Scientist: The target is an anti-sigma factor antagonist from Streptomycetaceae, possibly a single domain of it: MAVNGNDFRTAVSRWDGQVTVAITGEIDLATAAELESRVKECLAHRPRRIDLDFAQVRFCDCSGAHTLERLHHQAQEEGVVLKVTDVRAPIVARLFDLSGLADLVDG

The starting design is an 83-residue minibinder: MPFMTKEERIAYIIDAVMEIVREKGQNDVDAAVAEIKEEFKDELPDDVIEQIIKSVRWLYRNGFKSKPEIKKQLRDTLKLYLP

The predicted pose of the binder on its target:
């Protein structure tokens, strides 16, 4: 349980060269490093594709955007397709639009 | 404020946010959040205010150890969001 009201969680599932990282909660200064570490662990296995499932992400700030940008560059260097899926929160969608992360978002 | 540059407007907002935080003290984040909402309700879009508030809540959670980091985060946010 989040002691300070932050319920950030990640859950990783792997299938046939594809990884899904389901993210719950808020991506901010407190959690962006944890997200980055988790996705880097997935990248180390060199999957064909990583999907960051944003269905349960309620908030993302600039630290989150910077983290996703770094992960995208690393994935590209390693030949891994990295995408963000199912962005639902309007505040997250707007941050992505302003930050120029359109190429990261899958549909 | 027709003569403020974007950079001057950002600095003004950050200074106002940090002054509210200083005035309310380390143990009253809800009072600081309420005053920030009231201060900016007619000046900033709701999502910008939410971004500011999340940064302020982080500052309180971290025991004020990351003041320079939070000011940088606020600056980065406002650069993205303000016209």
């Amino acid at each position: 349980m989040a002691v300070n009201g932050n319920d950030f969680r990640t859950a990783v599932s792997r299938w046939d060269g594809q990884v899904t990282v389901a993210i719950t909660g808020e991506i901010d200064l407190a959690t962006a490093a944890e997200l980055e570490s988790r996705v880097k662990e997935c990248l180390a296995h060199r999957p064909r594709r990583i999907d960051l499932d944003f269905a349960q992400v309620r908030f993302c700030d600039c630290s989150g955007a910077h983290t996703l940008e770094r992960l995208h560059h690393q994935a590209q260097e390693e030949g891994v397709v990295l995408k963000v899926t199912d962005v639902r929160a309007p505040i997250v969608a707007r941050l992505f639009d302003l930050s120029g992360l359109a190429d990261l978002v899958d549909g | 404020m027709p003569f403020m540059t974007k950079e001057e407007r950002i600095a003004y907002i950050i200074d106002a946010v940090m002054e509210i935080v200083r005035e309310k003290g380390q143990n009253d984040v809800d009072a600081a959040v309420a005053e920030i909402k009231e201060e900016f309700k007619d000046e900033l879009p709701d999502d910008v205010i939410e971004q500011i508030i999340k940064s302020v809540r982080w500052l309180y959670r971290n025991g004020f150890k990351s003041k320079p980091e939070i000011k940088k985060q606020l600056r980065d946010t406002l650069k993205l969001y303000l016209p």

How does it sit?

Colleague: Every structure and binding effect here is a computational prediction, not a measurement. The binder engages through helices 3 and 4. On helix 3, Asp47, Lys54 and Arg61 form salt bridges with the target's Arg94, Glu26 and Asp28, respectively. The binder's Glu50 and Gln51 lie against the target's Phe59, and its Trp58 covers the target's Leu29 and Ala30. On helix 4, Gln73 hydrogen-bonds to the target's Asp61, while Leu80 and Tyr81 meet the target helix bearing Leu98.

Scientist: The first round changes isoleucine 70 to valine on helix 4, where the isoleucine only grazes the target's Leu29. Is that expected to increase affinity?

Colleague: Yes, an increase is expected, and this becomes the parent sequence, the best so far and the base for further substitutions. The valine makes no lasting target contact, so the contacts don't explain the gain.

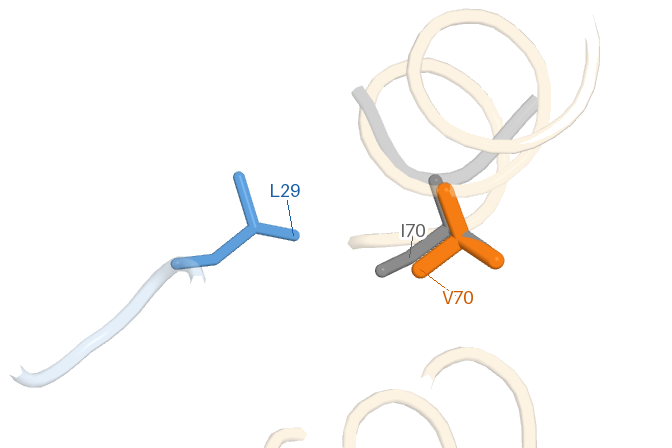
Isoleucine 70 to valine near the target's Leu29, with the old side chain gray, the new one orange and target residues blue. These views use one predicted model apiece and draw its polar contacts as dashes; the text counts only contacts that most of the models share.

Scientist: The binder's Asp76, on helix 4, rests against the target's Cys62. With aspartate 76 to serine, is predicted binding stronger or weaker?

Colleague: Much weaker, so aspartate stays. Serine hardly reaches Cys62, and the binder's Glu69 loses contact with the target's Leu29. The small, neutral side chain probably leaves this spot underfilled.

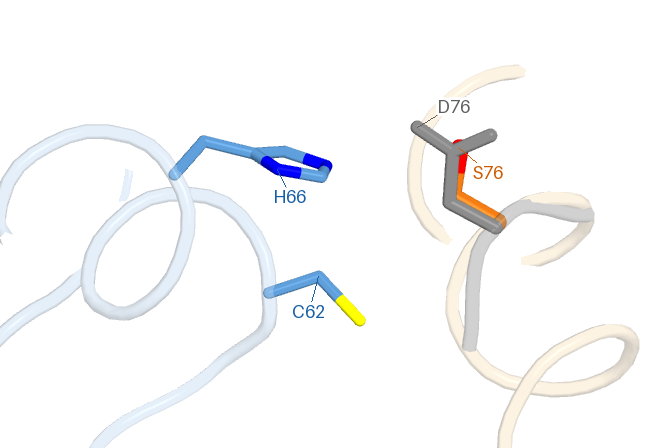
Aspartate 76 to serine, with the target's Cys62 and His66.

Scientist: The binder's Asp47 touches the target's Ile91 and pairs with its Arg94. What happens if we go with aspartate 47 to glutamine?

Colleague: Predicted binding gets far weaker, and no reliable pose emerges. Glutamine is neutral and longer, so either the lost charge or the extra length could be responsible.

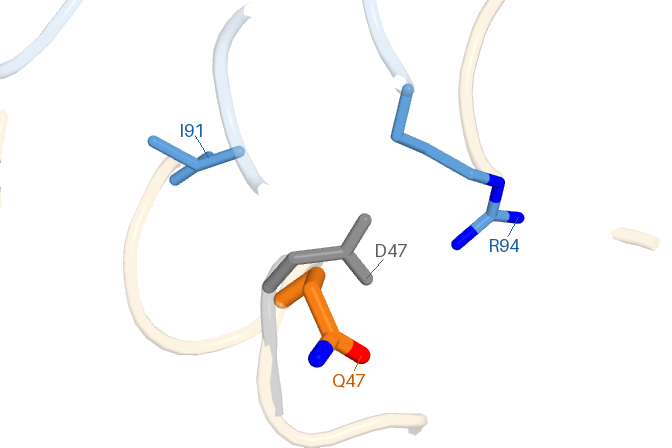
Aspartate 47 to glutamine, laid onto the earlier pose beside the target's Ile91 and Arg94.

Scientist: The binder's Leu80 sits against the target's Leu98. Should leucine 80 to lysine raise affinity?

Colleague: No; a large decrease is expected, and the binder can't be placed with confidence. Pressing a charged group against a hydrophobic patch is likely costly, because the charge must shed water with little in return.

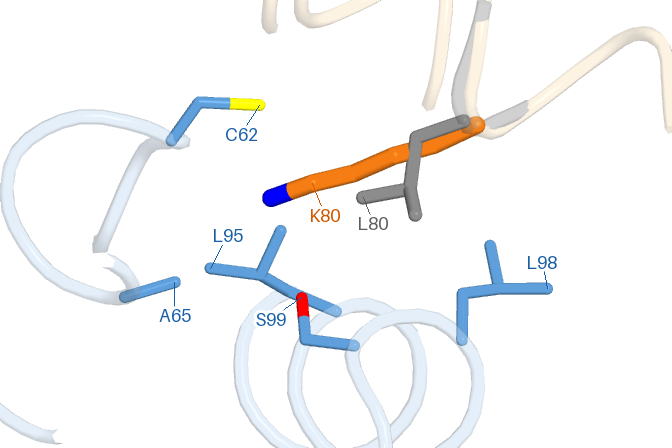
Leucine 80 to lysine, laid onto the earlier pose near the target's Cys62, Leu95 and Leu98.

Scientist: Back to the binder's Asp47, beside the target's Ile91 and Arg94. Does aspartate 47 to glutamate come out stronger or weaker?

Colleague: Far weaker in the prediction, again without a dependable pose. Glutamate keeps the negative charge, so charge alone isn't enough. Both replacements are a carbon longer than aspartate, suggesting that the site needs a short side chain.

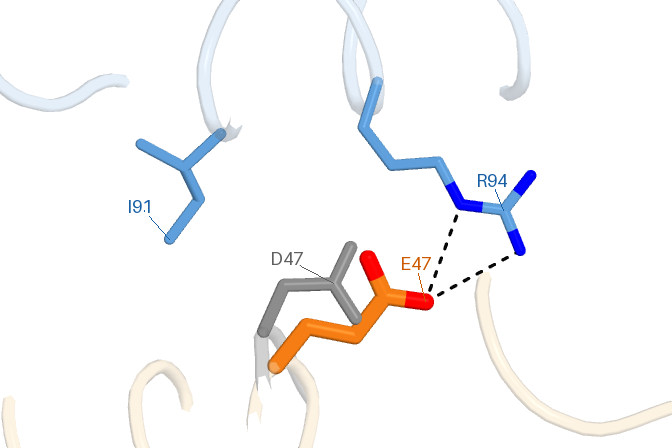
Aspartate 47 to glutamate, with the target's Ile91 and Arg94.

Scientist: The binder's Lys54 makes a salt bridge with the target's Glu26 and leans on its Phe59. What does lysine 54 to histidine do?

Colleague: Predicted binding improves, and this is the new parent sequence. Histidine contacts the target's Glu26, Asp28 and Phe59, and hydrogen-bonds to Asp28. Its compact ring seems to suit this mixed acidic and aromatic site. The gain comes despite losing the lysine's salt bridge and the one between the binder's Arg61 and the target's Asp28.

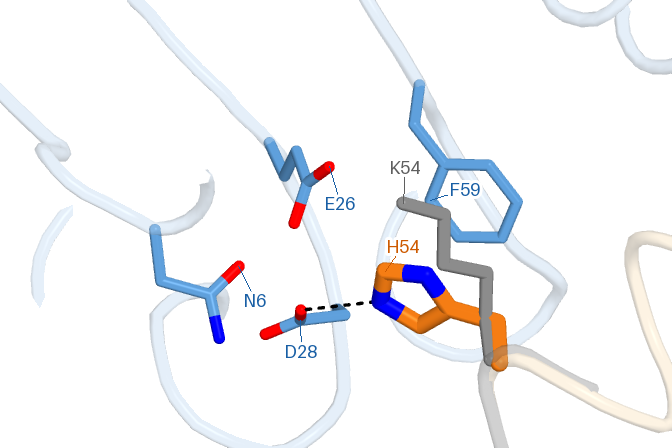
Lysine 54 to histidine, with the target's Glu26, Asp28 and Phe59.

Scientist: The binder's Gln73 touches the target's Leu29 and hydrogen-bonds to its Asp61. Is glutamine 73 to asparagine expected to increase affinity?

Colleague: No; a decrease is expected, so glutamine stays. Yet asparagine keeps both contacts and adds a hydrogen bond to the backbone of the target's Ser63, while the binder's Thr77 gains one to the target's Cys62 backbone. The contacts don't account for the drop; extra hydrogen bonds guarantee nothing.

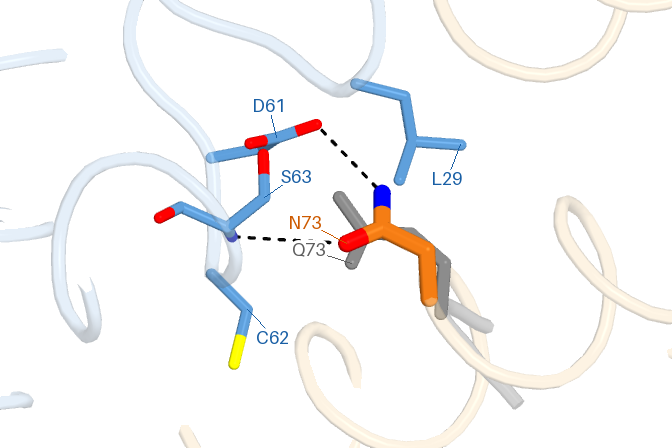
Glutamine 73 to asparagine, with the target's Leu29, Asp61, Cys62 and Ser63.

Scientist: In the parent sequence, Glu50 lies against the target's Ile91. Stronger or weaker with glutamate 50 to tyrosine?

Colleague: Neither; the predictions are about equal, and glutamate stays. Tyrosine touches the target's Phe59 as well as Ile91, but the binder's Glu69 loses the target's Leu29. Evidently this position can do without a negative charge.

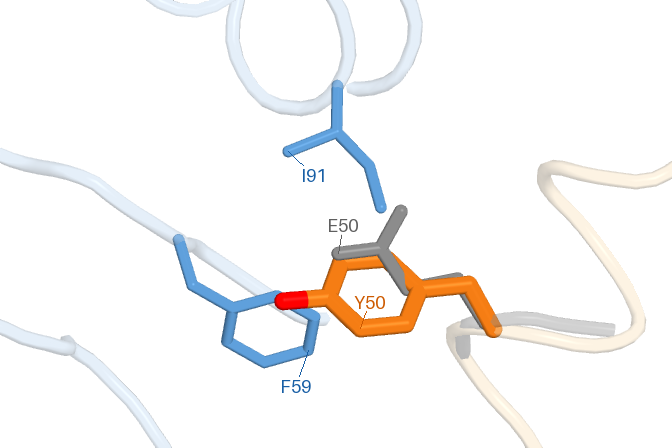
Glutamate 50 to tyrosine, with the target's Phe59 and Ile91.

Scientist: The binder's Trp58 covers the target's Leu29 and Ala30. What happens with tryptophan 58 to glutamate?

Colleague: Modelled binding gets much weaker. Glutamate hydrogen-bonds to the backbone of both residues, but it brings a negative charge close to the target's Asp28 and Asp61. Repulsion and the loss of hydrophobic cover probably outweigh those bonds.

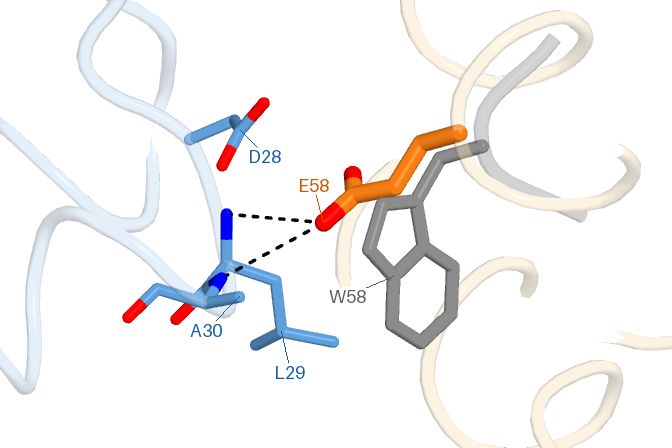
Tryptophan 58 to glutamate, with the target's Asp28, Leu29 and Ala30.

Scientist: Take the binder's Glu50 again, against the target's Ile91. Would glutamate 50 to aspartate increase affinity?

Colleague: No; a large decrease is expected. Aspartate only brushes the target's Phe59 and Ile91. Since tyrosine is tolerated, reaching this hydrophobic surface seems to matter more than charge.

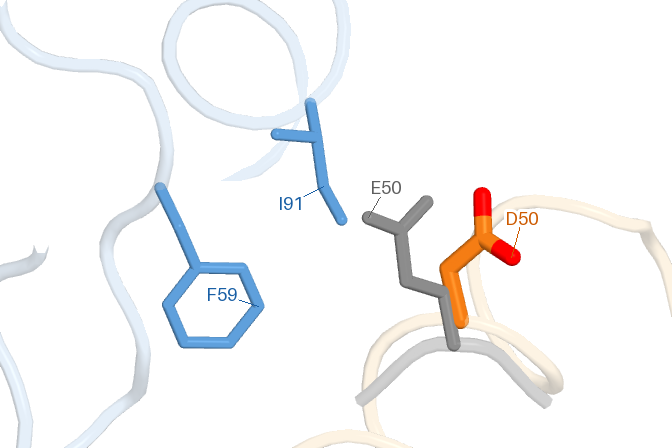
Glutamate 50 to aspartate, with the target's Phe59 and Ile91.

Scientist: The binder's His54 contacts the target's Glu26 and Phe59 and hydrogen-bonds to its Asp28. Is histidine 54 to arginine stronger or weaker?

Colleague: Much weaker, by prediction. Arginine forms a salt bridge with Glu26 and touches Phe59, as lysine did, but gives up Asp28. Both long, positive side chains trail histidine, which suggests that the ring's fit and its bond to Asp28 are worth more than that salt bridge.

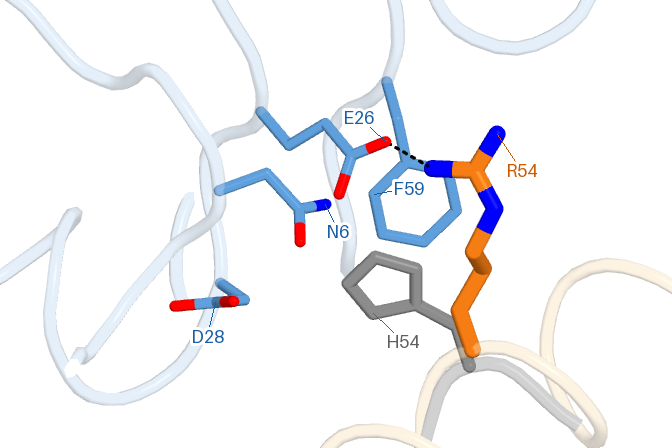
Histidine 54 to arginine, with the target's Glu26, Asp28 and Phe59.

Scientist: The binder's Gln73 still touches the target's Leu29 and bonds to its Asp61. What if we go with glutamine 73 to threonine?

Colleague: Computed binding gets far weaker. Threonine merely skims the target's Leu29 and Asp61 through Ser63, and the hydrogen bond is gone. Its short, branched side chain probably can't place a donor near enough to Asp61.

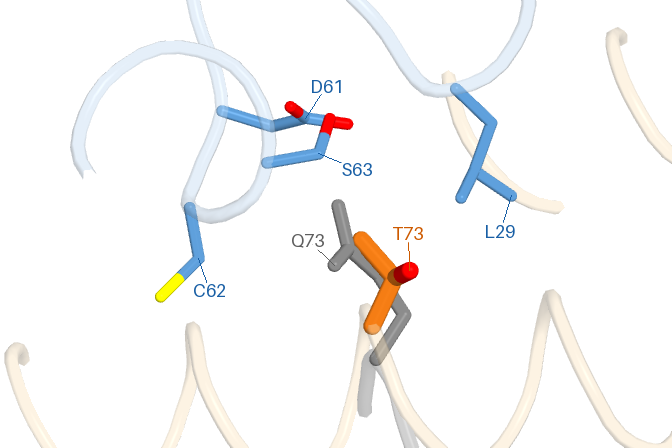
Glutamine 73 to threonine, with the target's Leu29, Asp61, Cys62 and Ser63.

Scientist: This round combines proline 45 to aspartate, valine 48 to alanine, tryptophan 58 to isoleucine and glutamine 73 to asparagine. Pro45, in a loop, and Val48, on helix 3, have no lasting target contact. Trp58 covers the target's Leu29 and Ala30, and Gln73 meets its Leu29 and Asp61. Is higher affinity expected?

Colleague: Yes, an increase is expected, and all four enter the parent sequence. Asp45 forms a salt bridge with the target's Arg94, while Ala48 makes no steady contact. Ile58 lies against the target's Asp28 and Leu29. Asn73 hydrogen-bonds to the target's Asp61 and to Ser63, including its backbone. The binder's Leu80 also gains the target's Cys62.

The new salt bridge may help, but no single substitution can take the credit. Asparagine 73 alone was unfavorable, so either its surroundings now suit it or the other changes outweigh its cost.

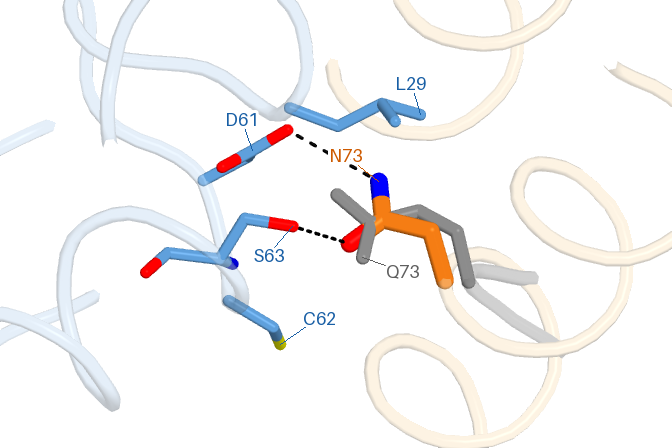
Glutamine 73 to asparagine within the combined variant, with the target's Leu29, Asp61, Cys62 and Ser63.

Scientist: Now glutamate 50 to asparagine, arginine 61 to serine, aspartate 76 to glutamate and leucine 80 to glutamate, together. On the target, Glu50 touches Ile91, Arg61 touches Asn4, Asp76 meets Cys62 and hydrogen-bonds to His66, and Leu80 contacts Cys62 and Leu98. Stronger or weaker?

Colleague: Far weaker in the prediction, with no trustworthy pose, so none is kept. Shortening position 50 and putting a charge at 80 both echo earlier losses, but this round can't assign blame.

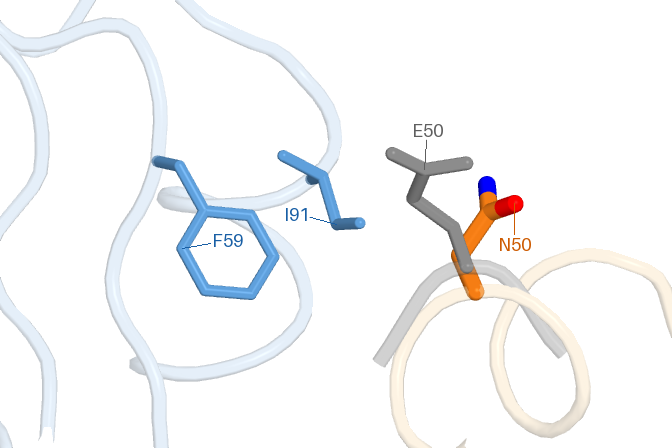
Glutamate 50 to asparagine, laid onto the earlier pose beside the target's Phe59 and Ile91.

Scientist: In this parent sequence, Glu50 still contacts the target's Ile91. What happens with glutamate 50 to tyrosine here?

Colleague: Nothing really; predicted binding is roughly unchanged, and glutamate stays. Tyrosine again adds the target's Phe59. Perhaps that contact only repays what removing glutamate costs.

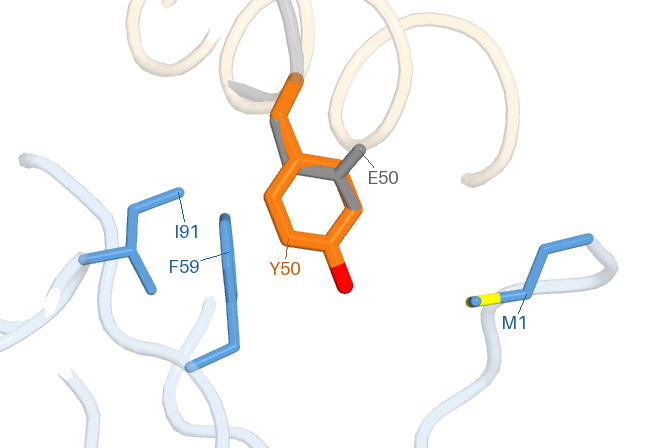
Glutamate 50 to tyrosine, with the target's Met1, Phe59 and Ile91.

Scientist: At that same contact with the target's Ile91, is glutamate 50 to phenylalanine expected to increase affinity?

Colleague: No; no change is expected, and it isn't kept. Phenylalanine rests on Ile91, while the binder's Arg61 loses the target's Asn4. Glutamate and both aromatics all reach Ile91, which may be what this position mainly needs.

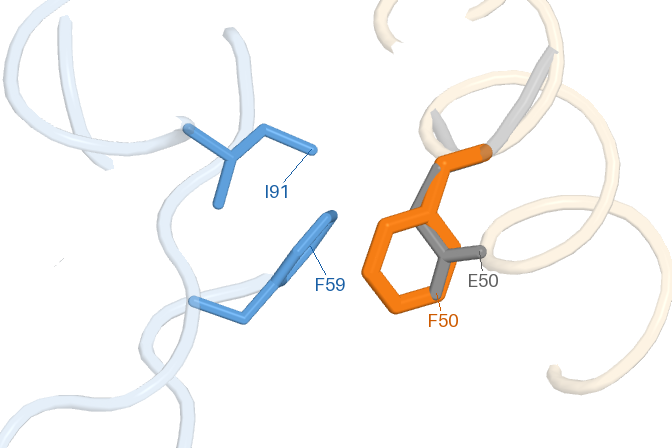
Glutamate 50 to phenylalanine, with the target's Phe59 and Ile91.

Scientist: The binder's Ile14, on helix 1, has no regular contact with the target. Stronger or weaker with isoleucine 14 to threonine?

Colleague: Neither; predicted binding is about equal, so isoleucine stays. Threonine is also away from the interface, which likely explains the indifference.

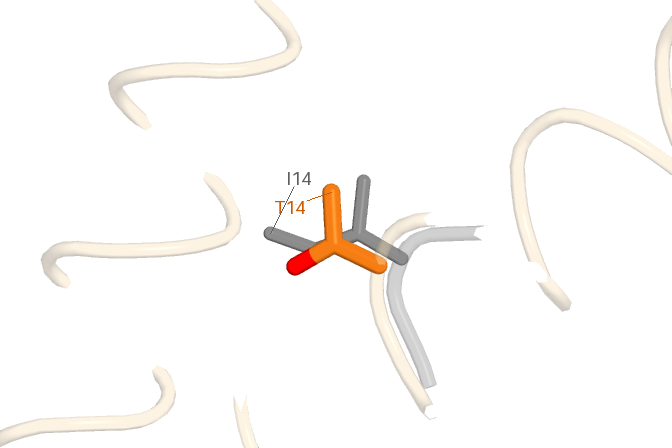
Isoleucine 14 to threonine, with no target residue close enough to draw.

Scientist: This round combines glutamine 26 to threonine, serine 55 to alanine, isoleucine 58 to tryptophan and asparagine 73 to histidine. The binder's Gln26, in a loop, and Ser55, on helix 3, lack steady target contacts. Ile58 touches the target's Asp28 and Leu29, and Asn73 bonds to its Asp61 and Ser63. What happens to binding?

Colleague: It's predicted to be roughly unchanged, so the parent sequence stands. Thr26 and Ala55 make no lasting contact either. Trp58 again covers the target's Leu29 and Ala30. His73 keeps the bond to the target's Asp61 and touches its Leu29 and Cys62, but loses Ser63. These residues look tolerable together, though gains and losses could be cancelling.

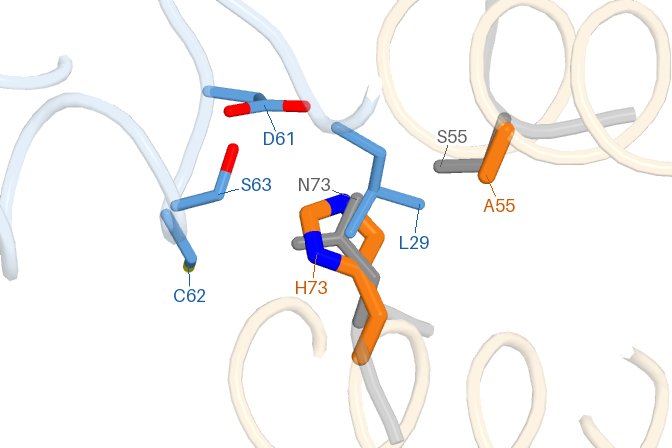
Asparagine 73 to histidine and serine 55 to alanine, with the target's Leu29, Asp61, Cys62 and Ser63.

Scientist: Which design is best overall?

Colleague: The one from round 13, with Asp45, Ala48, His54, Ile58, Val70 and Asn73. It has a confidently modelled interface and is predicted to bind far better than the start.

Its sequence is: MPFMTKEERIAYIIDAVMEIVREKGQNDVDAAVAEIKEEFKDELDDDAIEQIIHSVRILYRNGFKSKPEVKKNLRDTLKLYLP

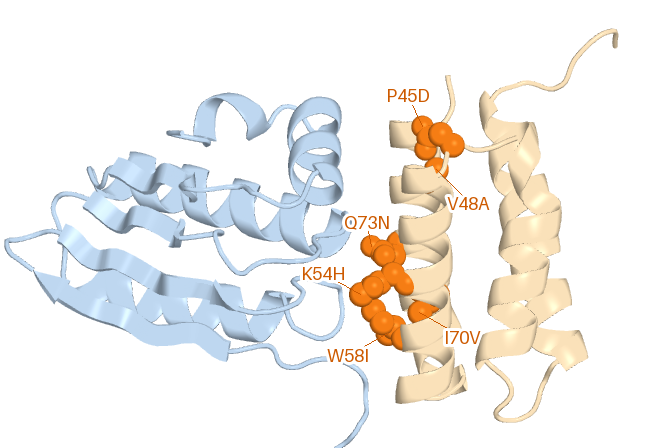
The final complex, with the target pale blue, the binder pale orange and side chains that differ from the start as orange spheres.

Scientist: So what does this target want from a binder?

Colleague: The predictions favor a short acid at binder position 47 facing the target's Arg94, possibly supported by aspartate at 45. Position 50 needs enough length to reach the target's Ile91, whether glutamate or an aromatic. Gln51 contacts the target's Phe59 through Asp61, though it is never varied. At 54, they favor histidine bonding to the target's Asp28, and at 58, a hydrophobic side chain over the target's Leu29.

On helix 4, they favor a hydrogen-bond donor at 73 that reaches the target's Asp61, aspartate at 76 by the target's Cys62 and His66, and leucine at 80 on the target's Leu98, alongside the unvaried Tyr81. Valine is preferred to isoleucine at 70, for unclear reasons.

They disfavor lengthening 47, shortening 50 or 76, long positive side chains at 54, threonine at 73, a charge at 80, and an acid at 58 beside the target's own aspartates.